Substitutions in a minibinder against a bacterial Aha1-like domain

The starting design is a helical minibinder of 71 residues, set against a bacterial Activator of Hsp90 ATPase homologue 1/2-like C-terminal domain-containing protein. Every structure and outcome here is computed rather than measured, with binding predicted from how a model scores the interface.

Target: MSIAENTELSISRVFDAPRALVWQAWTDPKHIEQWWGPHGFTNPLCQWDAKPGNAILVHMHGPQGSPFDFDMPMGGAFEEVIAPERLVFITNAMPDETGQPQLEVRNGVTFEDCNGKTKVTLHAIVLRSTPAVAGAIAGMEQGWTQSLEKLAALLDQLA

Starting design: SLSDEEKLEVFRIMGKEYGLPEEIVEELFEVFKDGNLFELVNLLSYKPKDKRKEYAIEVIDWFRKNPDAFN

Modelled complex:
Amino acid sequence: MSIAENTELSISRVFDAPRALVWQAWTDPKHIEQWWGPHGFTNPLCQWDAKPGNAILVHMHGPQGSPFDFDMPMGGAFEEVIAPERLVFITNAMPDETGQPQLEVRNGVTFEDCNGKTKVTLHAIVLRSTPAVAGAIAGMEQGWTQSLEKLAALLDQLA
Amino acid sequence: SLSDEEKLEVFRIMGKEYGLPEEIVEELFEVFKDGNLFELVNLLSYKPKDKRKEYAIEVIDWFRKNPDAFN
């Protein structure tokens, strides 16, 4: 499957929180584990130490009792960490039978102060994919939209 | 965002990759097209190839009982 190898997604959203708090929500594993992934998903394992070159390891998990009630590993690494304004990291997921990830994405995130609020811009670029993950690529905007809804709710609790 | 026709094409590509009968692909599309998380269809790839049809039926049946899940 090559239809998604050059796929890009750009999402911007203004969060009602100061930039330092939004930055903390993206760089502290205790926050990431609460909002990462679409609605209904949790993160029972979350290694997220935001420094250039550090590895990412997150196990997402679907709702208990659903057919998605299992671990879904996501690996990756941070490329750029420029506090408090820019985060770039690679994610890879959907391992095949040999353990090779079938999806690899570069995620660029910027954080802009907007009169005490924060504009977050996500730019995701699919670096590699297979036909088996066509749905993940096609649904990436919906999934990120839901994750960012969870982030907004978390930020409301922390403010 | 994708039109319904584009979503169906994604399901057909994945169904071919997963070895799913066209009837099952169409049922998957029907349960996901109306606002359930479209990307969840890829979770079938976590199952061994010989278990994917069985799992797809489980997913279809579950969404029929839980039509508002992930909306």

Binder helix 1 lies along target P131 to A138, helix 3 crosses target F68, M72 and M94, and helix 4 rests on target P67. Below, residues belong to the binder unless marked as the target's, and the parent is the best design so far.

What happens with K49F and W62Y, when K49 grazes target E97 and W62 covers target S66, P67 and F68? The pair is predicted to be harmless, and the parent stays. F49 finds no steady partner, while Y62 keeps target S66 and P67, so a smaller ring seems sufficient.

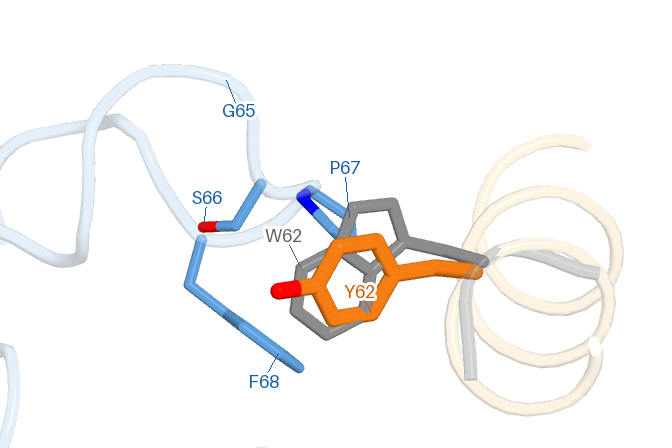
W62Y beside target G65 to F68, with the old side chain gray, the new one orange and target residues blue. Here and below, any dashes link polar atoms that lie close in one sampled model; the text goes by what most predictions agree on, which may be fewer bonds.

Y18 and Y55 hydrogen-bond to the backbone of target A132 and P67 respectively, so what follows from Y18R with Y55F? The mutant ranks far worse. R18 keeps its bond but loses its packing, while F55 packs but has no hydroxyl to bond with. Either loss could matter.

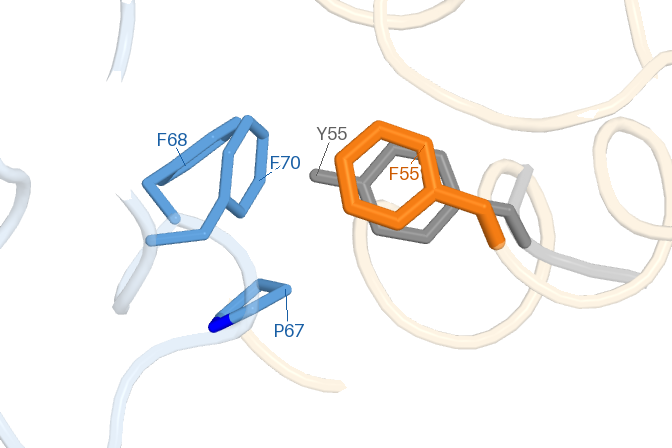
Y55F beside target P67, F68 and F70.

What if Y55F comes with F38Q and V41T, where F38 rests on target A138 and G139 and V41 skims target G135? Predicted affinity is much lower. Q38 and T41 both reach target A136, but the bond to target P67 is missing again, which casts suspicion on Y55F.

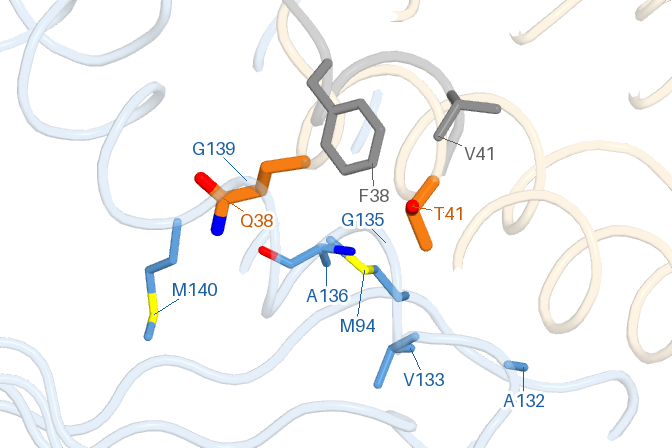
F38Q and V41T near target M94, V133, A136 and G139, with the old binder laid onto the new pose.

How do V41L, Y46F and F70D fare, given that Y46 meets target F70, M72, M94 and P95, and the binder's F70 meets target H39, F41, P63 and F68? They rank far worse, and the model cannot place the binder reliably. A charge in that aromatic patch is one plausible cause.

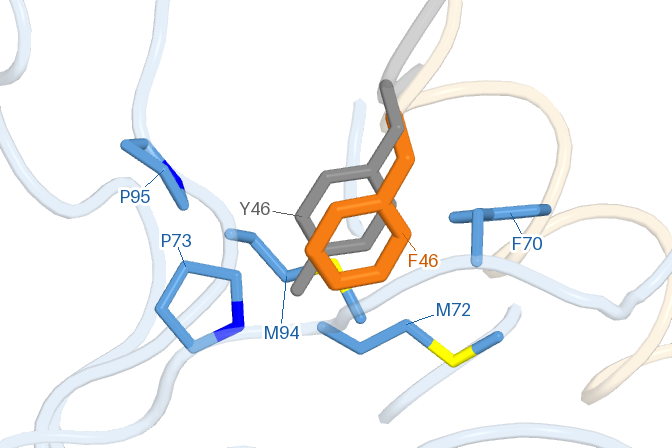
Y46F beside target F70, M72, M94 and P95.

And F38Q with E39I and Y46W, where E39 touches only target G139? This mutant ranks better and becomes the parent. I39 adds target A136, W46 trades target M94 for P73, and K49 forms a salt bridge with target E97. More nonpolar surface at 39 and 46 may suit this hydrophobic face, though no substitution is isolated.

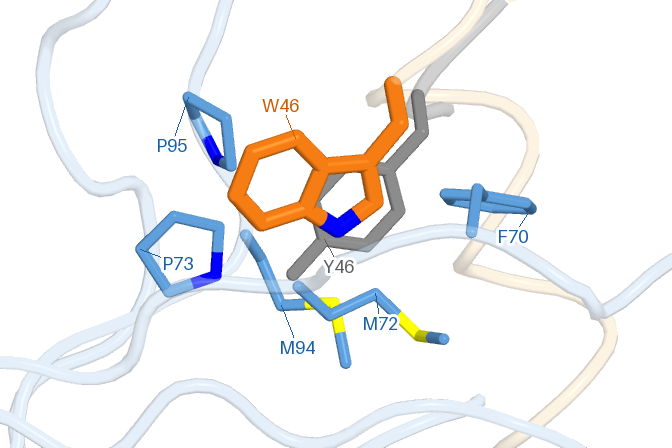
Y46W beside target F70, M72, P73 and P95.

L40 touches target F41 and F68, and N42 bonds to the backbone of target A132, G135 and A136. What do L40A, N42S and the reversal W46Y do? Predicted affinity is lower. A40 loses target F41 and S42 bonds only to target A136, so the smaller side chains may leave the interface underfilled.

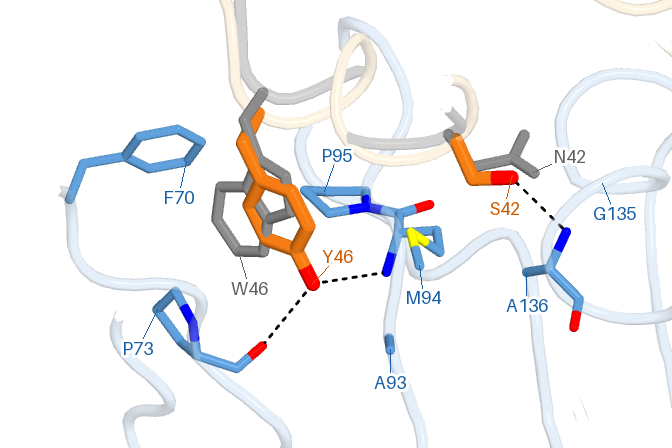
N42S and W46Y near target F70, M94, P95 and A136.

What about I39S and K49Y, replacing the residues on target A136 and G139 and on target E97? The pair is predicted to be very harmful. Neither newcomer holds a steady contact, and serine may be too small and polar to stand in for isoleucine.

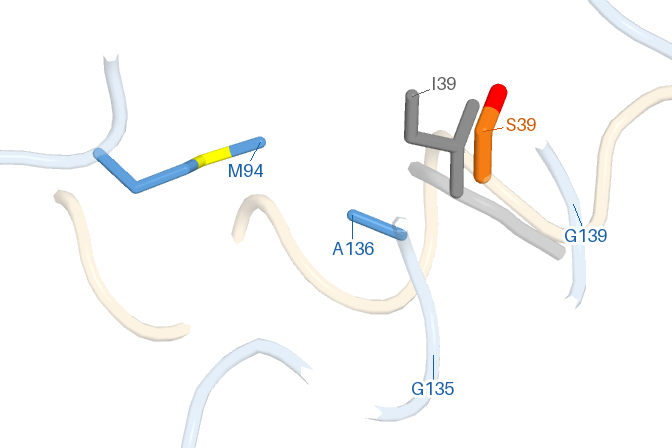
I39S near target M94, A136 and G139.

Where do I13L, L40E and R52L lead, with I13 on target P131, L40 on target F41 and F68, and R52 brushing target E97? The result is far inferior by the score. None of them keeps a lasting contact, and glutamate is probably a poor match for those phenylalanines.

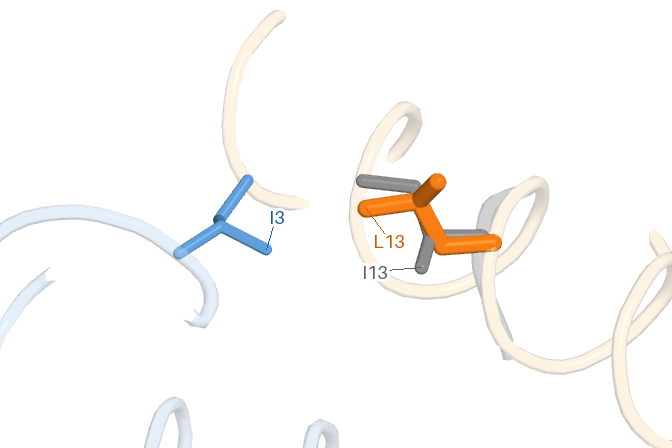
I13L with target I3, the old binder laid onto the new pose.

V59 and W62 both lie against target P67 and F68, so what comes of V59I and W62S, together with R52K? The mutant ranks far worse, with no dependable placement. Since tyrosine is tolerated at 62, losing the ring is a reasonable suspect.

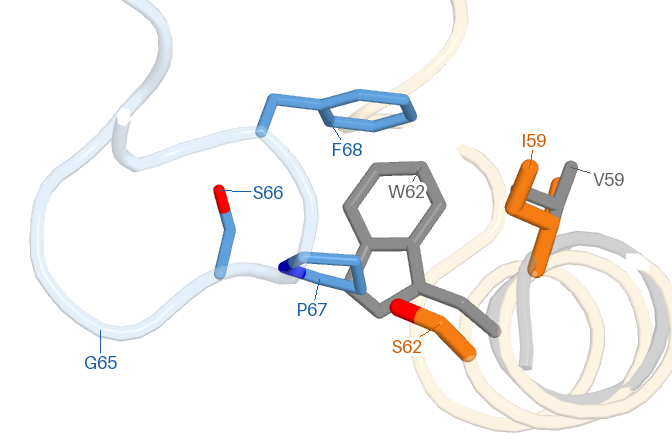
W62S and V59I beside target S66, P67 and F68.

How do L40I and V59W fare, as hydrophobic replacements for two residues touching target F68? Predicted affinity is much lower. W59 adds target F70, but I40 loses target F41, suggesting that shape matters here as well as hydrophobicity.

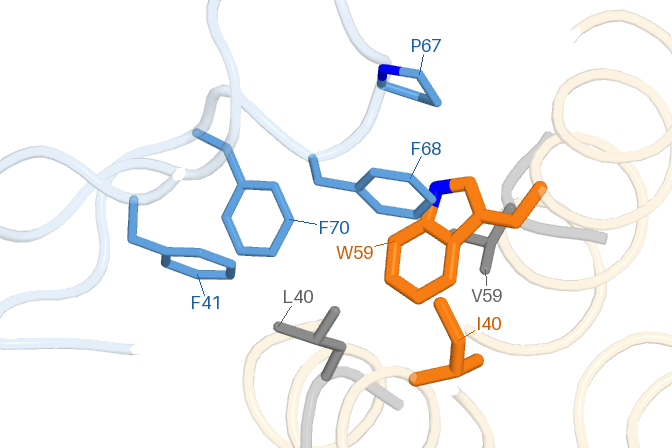
V59W and L40I among target F41, P67, F68 and F70.

What of E6Q and Y18D, when E6 scarcely reaches target I3 and Y18 holds target A132? They are predicted to be very harmful. Q6 sits much as before, but D18 loses contact and the binder shifts, making position 18 the likelier cause.

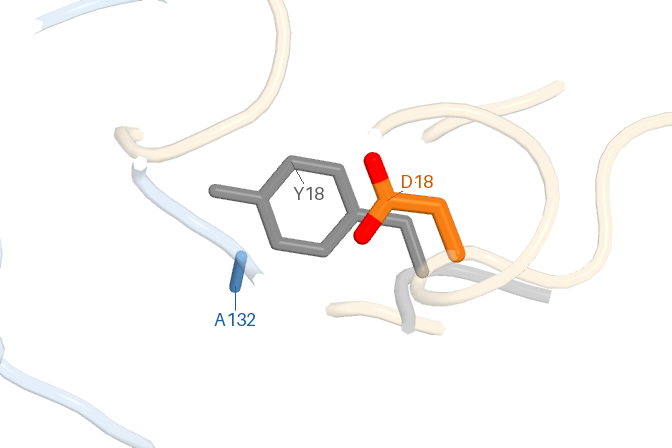
Y18D beside target A132.

And Y18F, keeping the ring that meets target A132, with Q38K, where Q38 only skims the target helix around G139? The mutant ranks worse. F18 packs without the hydrogen bond, and K38 reaches target M94, A136 and G139 in a shifted pose. Either substitution could be responsible.

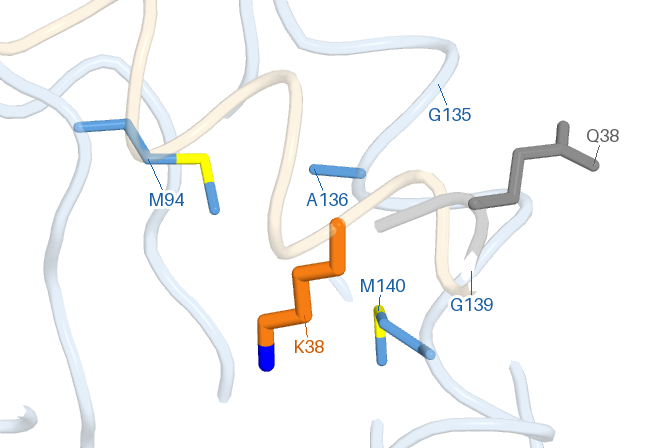
Q38K near target M94, A136 and G139, with the old binder laid onto the new pose.

What do E6L, E9M and Q38H change, given that the old residues have little or no target contact? Predicted affinity is far lower. H38 bonds to target Q142, but the binder shifts and helix 1 loses contacts with target P131 and A134. These changes do not clearly explain so large a drop.

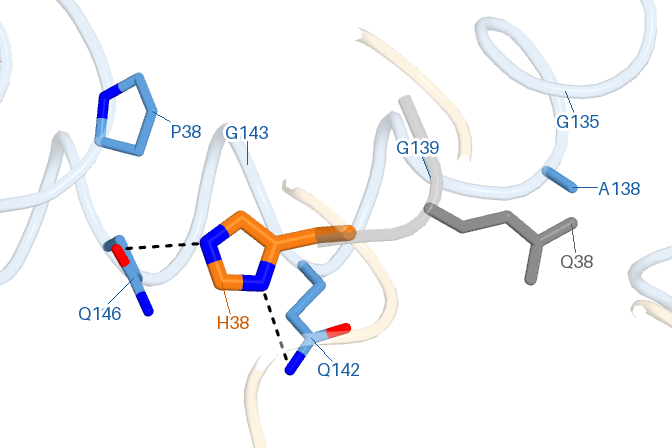
Q38H beside target P38, G139 and Q142.

The backbone of G35 bonds to target Q142, W46 covers the patch around target M72, and E58 touches target P67. How do G35Q, W46M and E58M compare? They rank about level, and the parent stays. Although the pose shifts, M46 covers the same patch and M58 keeps target P67, so flexible nonpolar chains appear adequate.

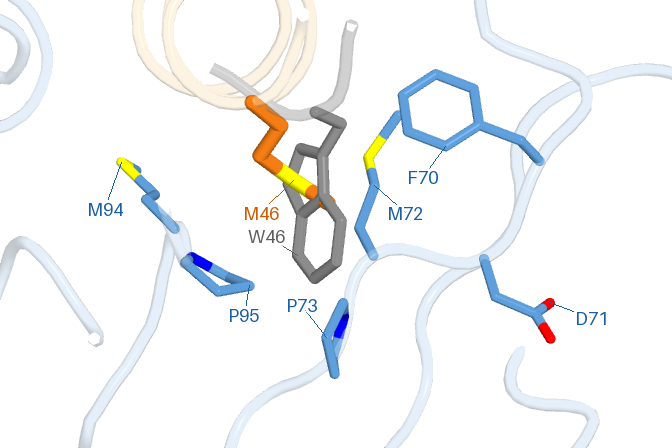
W46M beside target F70, M72, P73, M94 and P95.

What about L37Y, L40F and N71S, where L37 meets target P38, Q142 and Q146, L40 meets target F41 and F68, and N71 has no steady partner? The mutant is far inferior by the score. Y37 moves to target A138 and G139 and F40 loses contact, perhaps because the rings cannot fit where the leucines do.

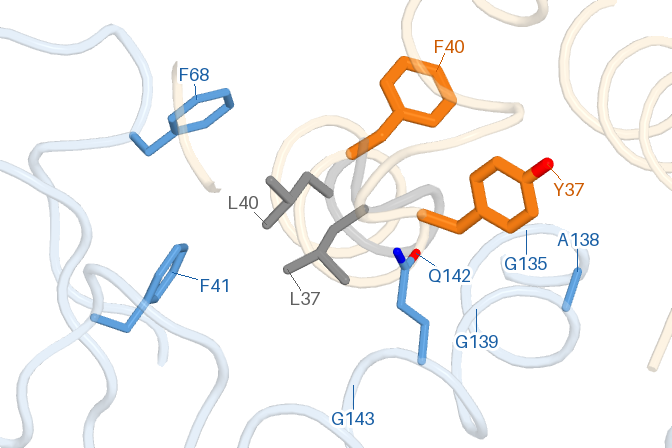
L37Y and L40F near target F41, F68, A138 and G139.

What follows from Q38M, N42S and K49D, which alter a light contact, a partner of the target backbone and the salt bridge to target E97? Predicted affinity is essentially unchanged, and the parent stays. M38 touches target A138 and S42 keeps the backbone bonds. D49 puts like charges together, so the bridge seems dispensable.

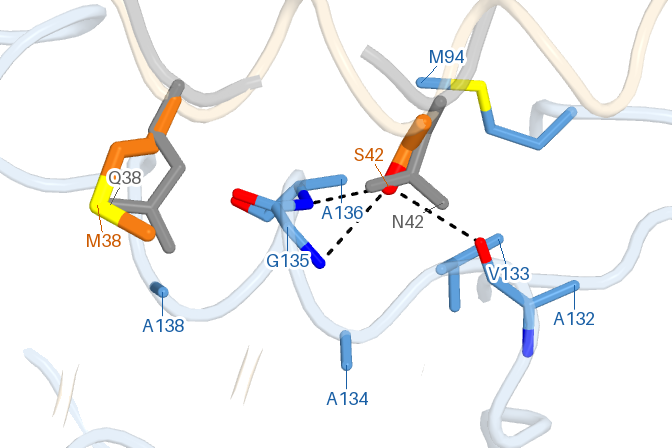
N42S and Q38M near target M94, V133, A136 and A138.

With V10 on target A134 and L43 on target F68, M72 and M94, what do V10I and L43A bring? The mutant is superior by the score and becomes the parent. I10 only grazes the target, A43 meets target F68 and F70, and Y18 loses its hydrogen bond. Alanine may let helix 3 settle more comfortably, though the substitutions are not tested apart.

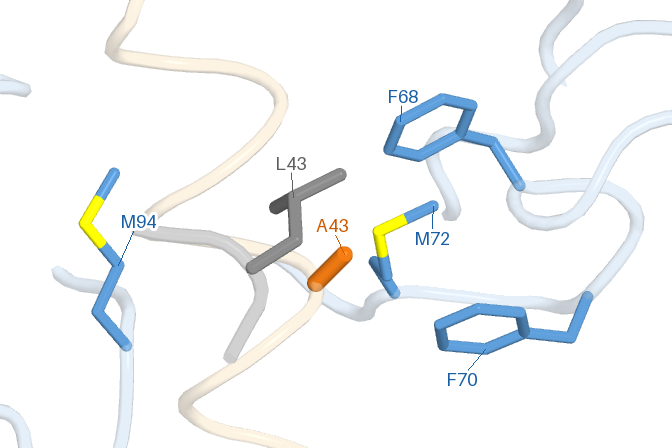
L43A beside target F68, F70, M72 and M94.

How does this parent take A43E, W46Y and E58L, with A43 on target F68 and F70, W46 on target M72, P73 and P95, and E58 on target P67? The mutant ranks far worse. Y46 gains bonds to the target backbone and L58 keeps its contact, so the likeliest cost is the charge of E43 against the target's phenylalanines.

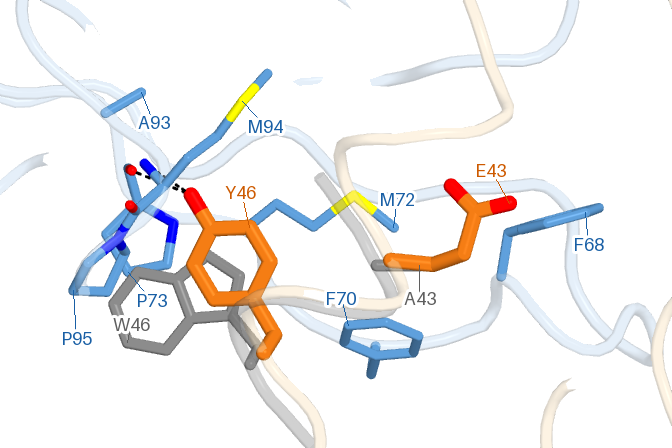
W46Y and A43E among target F68, F70, P73 and M94.

The best design overall carries V10I, F38Q, E39I, L43A and Y46W. It ranks far better than the start, and its interface is predicted with confidence.

Final design: SLSDEEKLEIFRIMGKEYGLPEEIVEELFEVFKDGNLQILVNALSWKPKDKRKEYAIEVIDWFRKNPDAFN

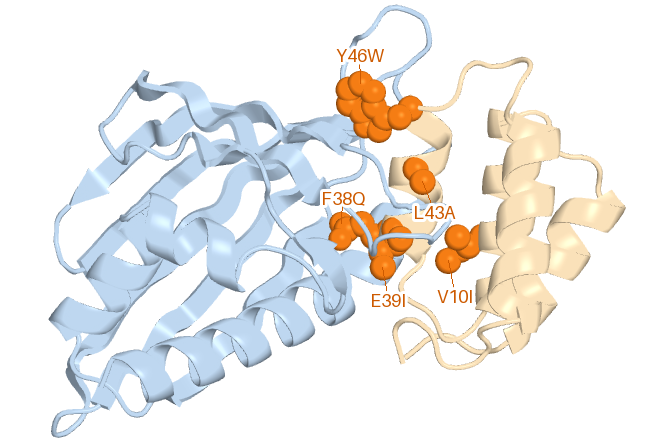
The final complex, with the target pale blue, the binder pale orange and the substituted side chains as orange spheres.

So what does this target want from a binder? The predictions favor nonpolar side chains of suitable size across target F41, F68, F70 and M72: isoleucine at 39, a small alanine at 43, and tryptophan or methionine at 46. They also favor leucine at 40, since every mutant replacing it ranks worse, although it makes no steady target contact in the final model. Around target P67 they favor Y55 with its hydroxyl, V59 and a ring at 62, while Y18 and the binder's F70 hold the flanks.

Serine can serve at 42, and the salt bridge from 49 appears optional. Because the substitutions come in groups, each preference is an inference, but the predictions argue against acidic residues at 18, 40, 43 and 70, serine at 39 or 62, and bulky rings at 37, 40 or 59.